How does a small helical protein hold on to a surface built largely from flexible methionines and other hydrophobic side chains, interspersed with polar groups and edged with positive charge? That is the problem at this mostly helical site on a PadR-family transcriptional regulator. All structures and effects below are computed, with nothing measured at the bench.

Target sequence: MPKRPSPNNDMLRGTLDMMVLRTLLNGDAHGHTIAKVIERSSEDVLEVEQGSLYPALHRLEDRGWVASYWGPSETNRRARYYRLTAAGRKQLHAEVSRWRQMSKAIALVMGDVMREGAGE

Starting 72-residue minibinder: SKEEIKKELAILRKMLARLAQKAIKEDEKIAKLEEEGENEEEEMKSEIFFLFLMSKMIKIMKEMKKLEKQLQ

Computed backbone of the complex, before any changes:
Amino acid sequence: MPKRPSPNNDMLRGTLDMMVLRTLLNGDAHGHTIAKVIERSSEDVLEVEQGSLYPALHRLEDRGWVASYWGPSETNRRARYYRLTAAGRKQLHAEVSRWRQMSKAIALVMGDVMREGAGE
Amino acid sequence: SKEEIKKELAILRKMLARLAQKAIKEDEKIAKLEEEGENEEEEMKSEIFFLFLMSKMIKIMKEMKKLEKQLQ
């Protein structure tokens, strides 16, 4: 039986991929930094494990949306840095735009469910 | 049973509606931050949180679709 991510805050692969791209939009980073930014931005509800993060980085590299290189780190050891490519930037903008439109459509459809008490 | 499935669908619909309202609020916050243009870190945090909310909504919609199929 495949192991399930714990503690049940399972993330969809496509969503994690876009969170990684969004983090890299602000600047190049190594994997530890990417994970910390995502965790802090989710108010620490998400735990971004290396078992999820590095497969996401591999997928994004395979598609040409992320590239990597070796550079210096704060510990004087080489660290692998990731950067957002031009193709990755284009993909990020397209997907975020679609999801913002989808969220509005869902809110309109589901607004009647919440309407009875909401005072809208 | 079909009655249990209907009850679960009602719970999921309420959860989805609540998340959708949160996502709309976050989208409005993002638009304001983009307009002001002064806080790149906060804009990034809000966009990542929005993506997190979307991931939860997508999971709920998939579960609802699965349950609706079982009612057929």

Binder helix 1 lies along the target from R100 to M114. Helix 2 crosses target W99, M19 and R22 and reaches the loop bearing V45 and L46. Each mutant is made from the parent sequence, the best design so far, and its substitutions carry forward only if predicted binding improves.

## Mutant 1: E34I

Relative to the parent sequence, E34I does not appreciably alter the predicted association with the target. Binder E34 forms a salt bridge with target R100, whereas isoleucine finds no lasting partner. This bridge seems dispensable, perhaps because binder D27 still pairs with the same arginine.

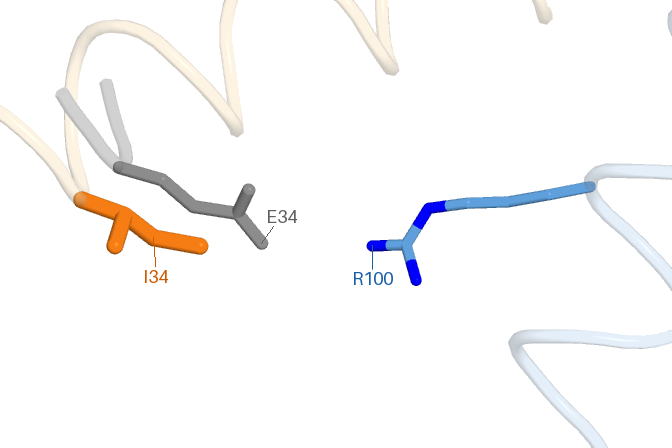
E34I near target R100, with the old side chain in gray, the new one in orange and the target residue in blue. Here and below, any dashes link polar atoms that lie close in one sampled model; the text goes by what most predictions agree on, which may be fewer bonds.

## Mutant 2: L51M

With L51M, modelled binding is improved, and the mutant becomes the parent sequence. Leucine in this helix 2 position rests against target M18, M19 and W99. Methionine keeps those neighbors and adds R22, suggesting that a longer, unbranched chain follows the surface more closely.

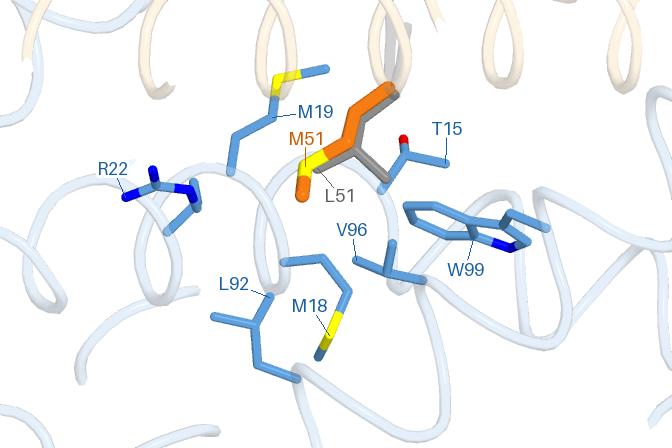
L51M among target M18, M19, R22 and W99.

## Mutant 3: I58F

Given I58F, binding is expected to improve, so the substitution is kept. Isoleucine touches target M11 and L12, while phenylalanine lies against T15, W99 and M102. The broad ring plausibly suits the tryptophan and methionine, both common packing partners for aromatic side chains.

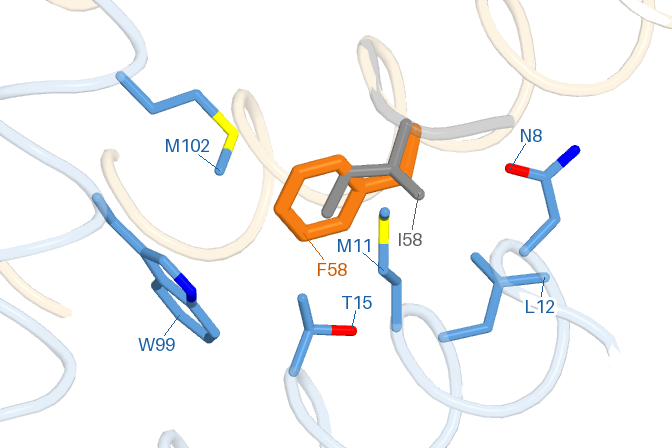
I58F with target M11, L12, T15, W99 and M102.

## Mutant 4: M51Y

For M51Y, predicted affinity is similar to that of the parent sequence. Tyrosine retains the methionine's contacts and extends to target L92 and V96. There appears to be room for a ring, but the extra contact brings no clear benefit, and M51 stays.

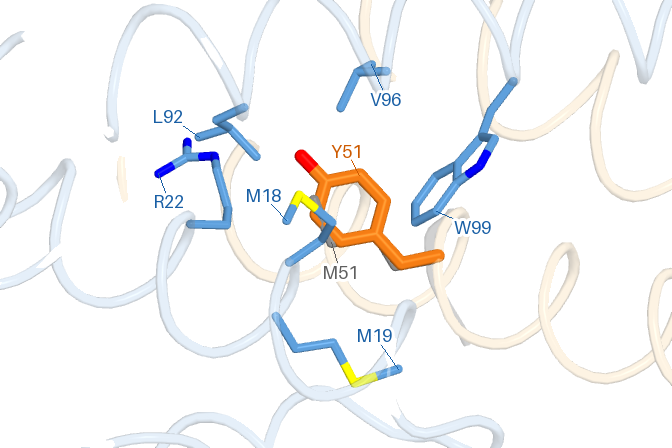
M51Y with target M18, M19, R22, L92, V96 and W99.

## Mutant 5: A20H and F58L

The computed effect of A20H with F58L is a weaker interaction. Histidine keeps the alanine's contacts with target I106 and A107 and hydrogen bonds to the S103 backbone, but binder L16, A17 and I24 each lose contact. Leucine at 58 touches target L12 and M102, giving up T15 and W99. Either a displaced helix 1 or the missing ring could be responsible.

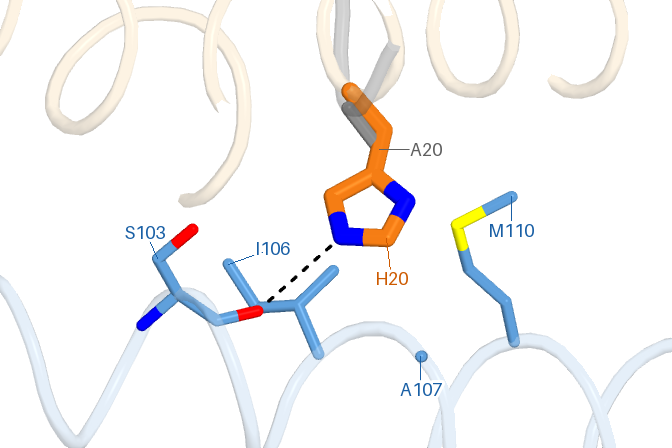
A20H near target S103, I106 and A107, with the old binder laid onto the new pose.

## Mutant 6: E47D and F52V

Compared with the parent sequence, E47D with F52V leaves the predicted association about the same. The shorter acid still forms a salt bridge with target R22. Valine keeps the phenylalanine's contacts with target S42, V45 and L46 and adds M19, so both smaller residues seem able to do the existing jobs.

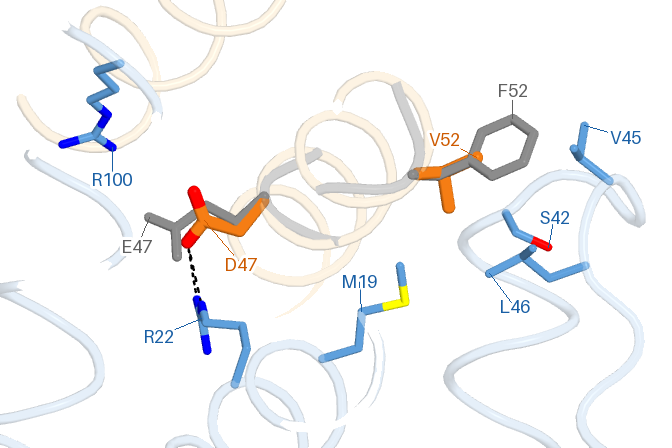
F52V and E47D with target M19, R22, S42, V45 and L46.

## Mutant 7: K62Q

If K62Q is made, binding is predicted to be essentially untouched. Lysine has no persistent target contact and glutamine only grazes target L12, so there is little to lose or gain.

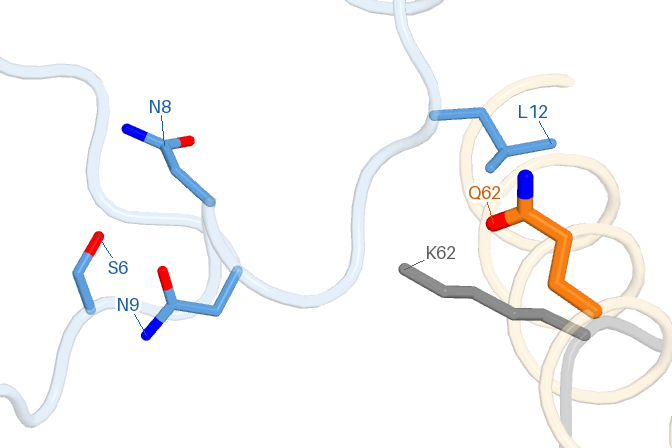
K62Q near target N8, N9 and L12.

## Mutant 8: Q21R

Given Q21R, expected binding is unaltered. Both side chains merely brush target M114, and the added positive charge finds no partner.

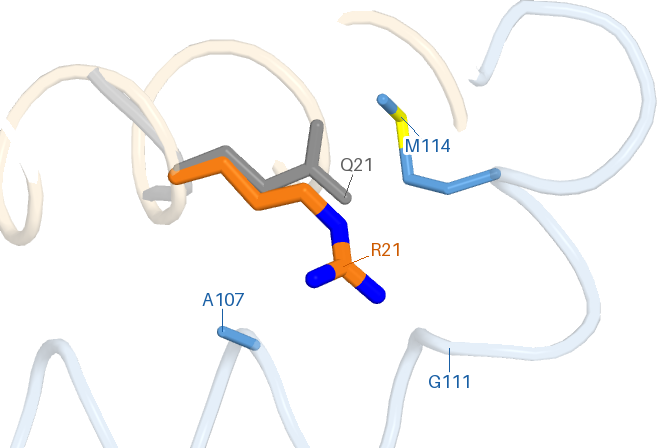
Q21R near target A107, G111 and M114.

## Mutant 9: R18E

Mutant R18E has a computed affinity close to that of the parent sequence. Arginine leans on target M114, and glutamate loses that contact. Since even a charge reversal is tolerated, this position probably contributes little.

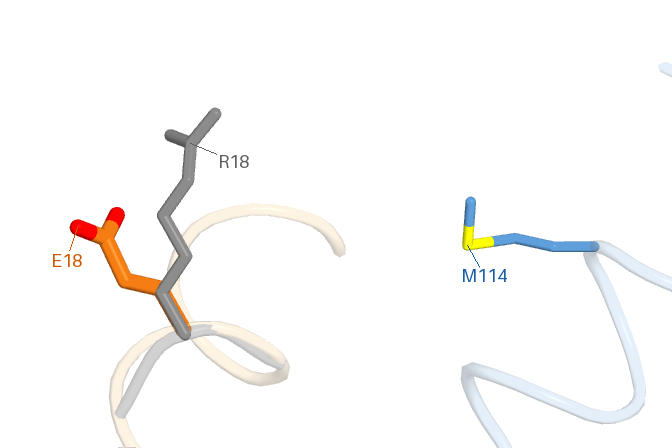
R18E beside target M114.

## Mutant 10: E41L and M44Q

Together, E41L and M44Q leave the predicted strength of the interaction alone. Binder position 41 only skims target N26 with either residue. Glutamine at 44 preserves the methionine's contacts with target R22, N26 and V37 and adds a hydrogen bond to the T23 backbone. That bond may only repay the cost of taking an amide out of water.

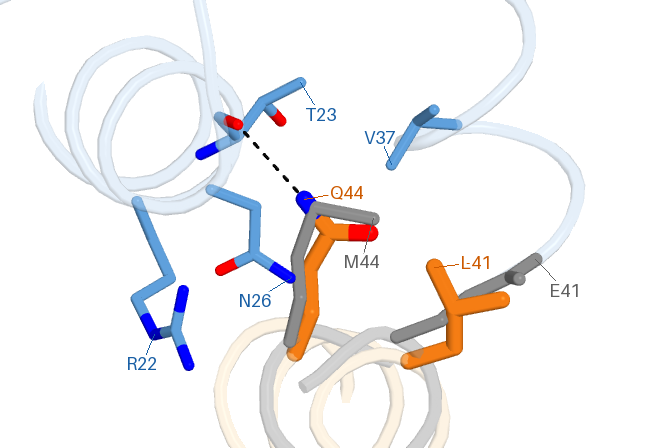
M44Q and E41L with target R22, T23, N26 and V37.

## Mutant 11: A20I

Relative to the parent sequence, A20I weakens the predicted association. Isoleucine adds target M110 to the alanine's contacts with I106 and A107. Although some contacts form elsewhere, binder R13, L16 and A17 lose target V113, I106 and M110, respectively. Histidine at 20 comes with similar losses, which suggests that a small residue lets helix 1 sit close to the target.

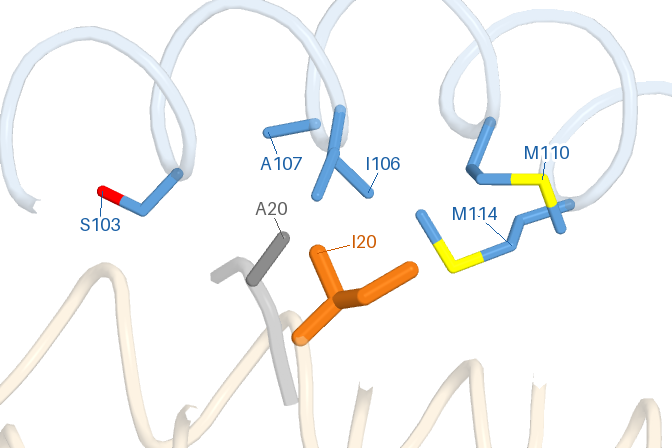
A20I facing target I106, A107 and M110.

## Mutant 12: A17L and K62E

With A17L and K62E, modelled binding improves, and both enter the parent sequence. Alanine at 17 touches target M110 and M114; leucine also reaches A107 and G111, plausibly filling the hollow over these small residues. Position 62 has no stable contact before or after. Leucine is thus the likelier contributor, though neither substitution is tested alone.

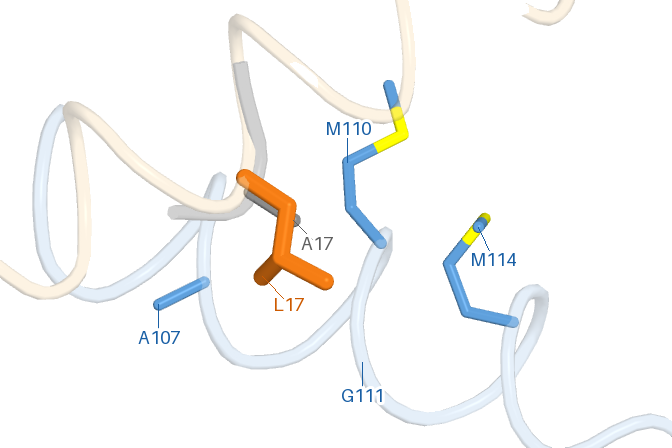
A17L against target A107, M110, G111 and M114.

## Mutant 13: M54V and S55R

Given M54V and S55R, stronger binding is expected, and both are carried forward. Valine keeps target W99 but loses the methionine's contact with M102. Where serine touches only target T15, arginine lies along L12, T15 and L46 and hydrogen bonds to T15 and the L12 backbone. Its long stem and polar tip appear well matched to this mixed surface, although its share of the gain cannot be separated from valine's.

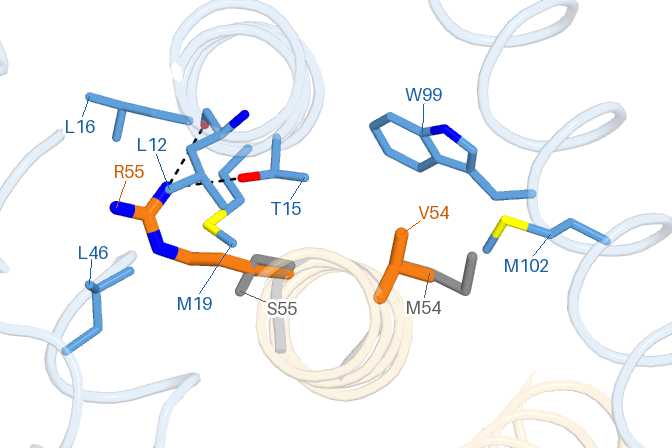
S55R and M54V with target L12, T15, L46, W99 and M102.

## Mutant 14: D27K

For D27K, predicted affinity is far lower than for the parent sequence. Aspartate sits against target R100 in a salt bridge. The mutant cannot be placed reliably on the target, so its contacts are unknown, but exchanging attraction for repulsion between like charges is a reasonable explanation.

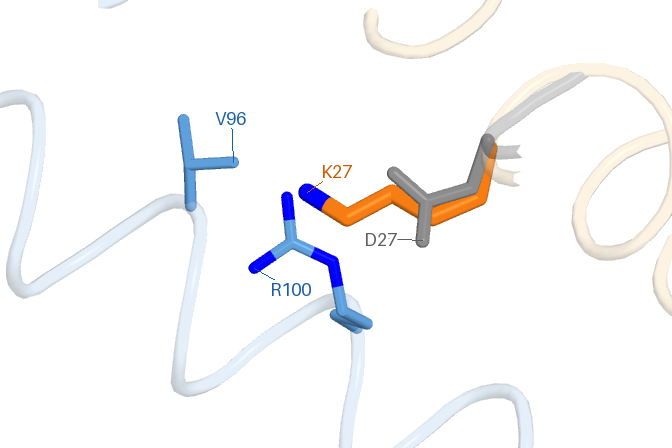
D27K near target V96 and R100, with the mutant laid onto the earlier design's pose.

## Mutant 15: F52Y and R55V

The combination of F52Y and R55V greatly weakens the modelled interaction. Tyrosine holds target L46 but loses S42 and V45. Valine still touches target L12 and T15, yet lacks the arginine's hydrogen bonds and its reach to L46. Both changes thin out the same region, and this mutant alone cannot apportion the loss.

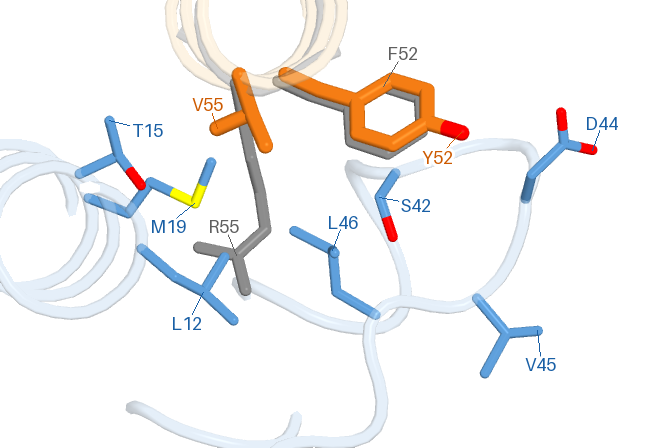
R55V and F52Y with target L12, T15, S42, V45 and L46.

## Mutant 16: L16H

Against the parent sequence, L16H sharply weakens the predicted association. Leucine nestles against target I106 and M110, a nonpolar patch that probably suits a polar imidazole poorly. The mutant's binding arrangement is too uncertain to say what histidine touches.

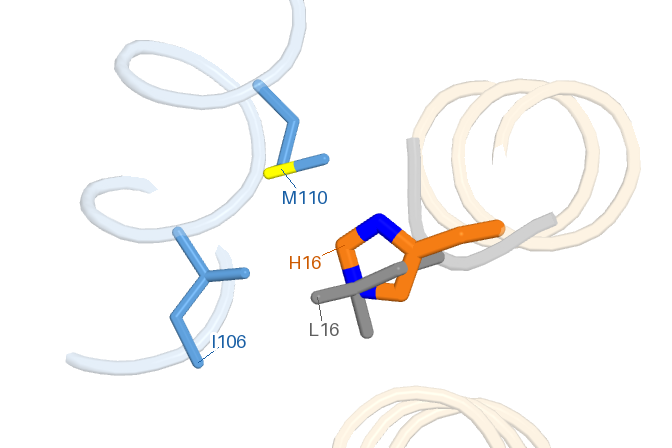
L16H beside target I106 and M110.

## Mutant 17: F49E and M51F

If F49E and M51F are made, binding is predicted to be severely compromised. Binder F49 rests on target E43, whereas glutamate makes only glancing contact with S41, S42 and E43. Phenylalanine at 51 adds target L92 and V96, just as the tolerated tyrosine does in an earlier background. Suspicion therefore falls more on placing an acid beside target E43, though the pair leaves this unproven.

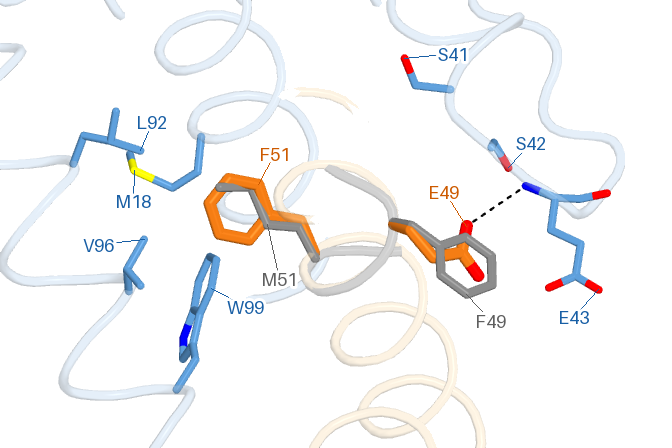
M51F and F49E with target M18, E43, L92, V96 and W99.

## Mutant 18: R13P and F52Y

Given R13P and F52Y, expected binding is about the same. Proline keeps the arginine's contact with target M110, despite its tendency to disturb helices. Tyrosine here retains target S42, V45 and L46. Its tolerance points to R55V as the likelier source of the loss in mutant 15.

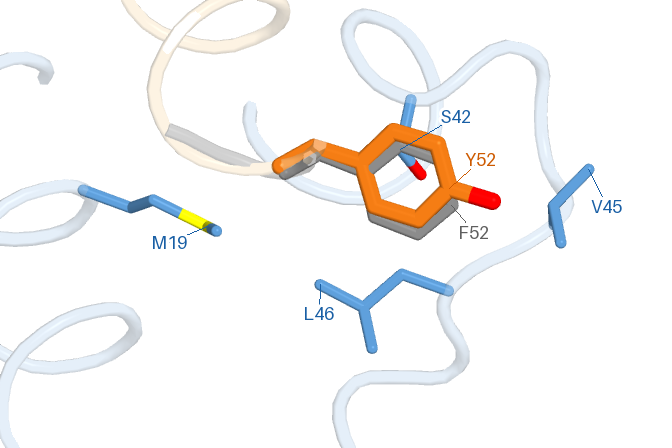
F52Y with target M19, S42, V45 and L46.

## Mutant 19: L16Y and M57Q

With L16Y and M57Q, computed affinity is lower than for the parent sequence. Tyrosine keeps target I106 but loses M110, while binder L17 and A20 both lose target A107. Position 57 makes only marginal contact before and after. The bulky ring may unseat helix 1, although a contribution from glutamine cannot be excluded.

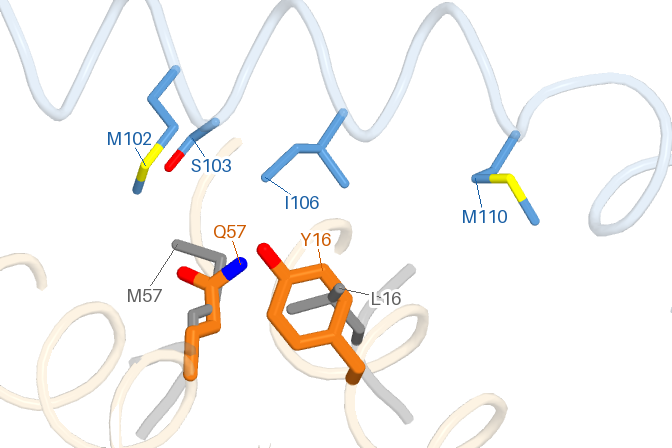
L16Y and M57Q with target M102, S103, I106 and M110.

## The resulting design

The best design is mutant 13, which carries A17L, L51M, M54V, S55R, I58F and K62E. It is predicted to bind far better than the start, with a confidently modelled interface. In this final structure, binder E62 also hydrogen bonds to target N8.

Final sequence: SKEEIKKELAILRKMLLRLAQKAIKEDEKIAKLEEEGENEEEEMKSEIFFMFLVRKMFKIMEEMKKLEKQLQ

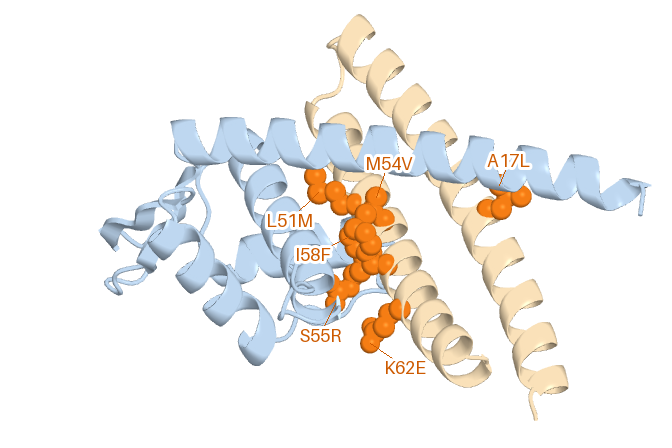
The final complex, with the target in pale blue, the binder in pale orange and side chains that differ from the start as orange spheres.

## What this target wants

On binder helix 1, the predictions favor leucines at 16 and 17 against the target surface from I106 to M114, a small residue at 20, and an acid at 27 facing target R100.

On helix 2, they favor methionine over leucine at 51, with tyrosine doing about as well, and phenylalanine at 58; both positions pack against target W99. Arginine at 55, introduced alongside valine at 54, supplies packing and hydrogen bonds around target L12 and T15. Binder position 47 pairs with target R22 using either acid, and 52 can accept valine or tyrosine. Binder positions 13, 18, 21, 34, 41 and 44 tolerate the substitutions tried.

The predictions argue against a positive charge at 27, bulk at 20 and polar rings at 16. Less certainly, because the evidence comes from paired substitutions, they also disfavor an acid at 49 and a short nonpolar residue at 55. Extra contacts alone do not ensure a predicted gain, so judge a larger side chain also by what happens to its neighbors.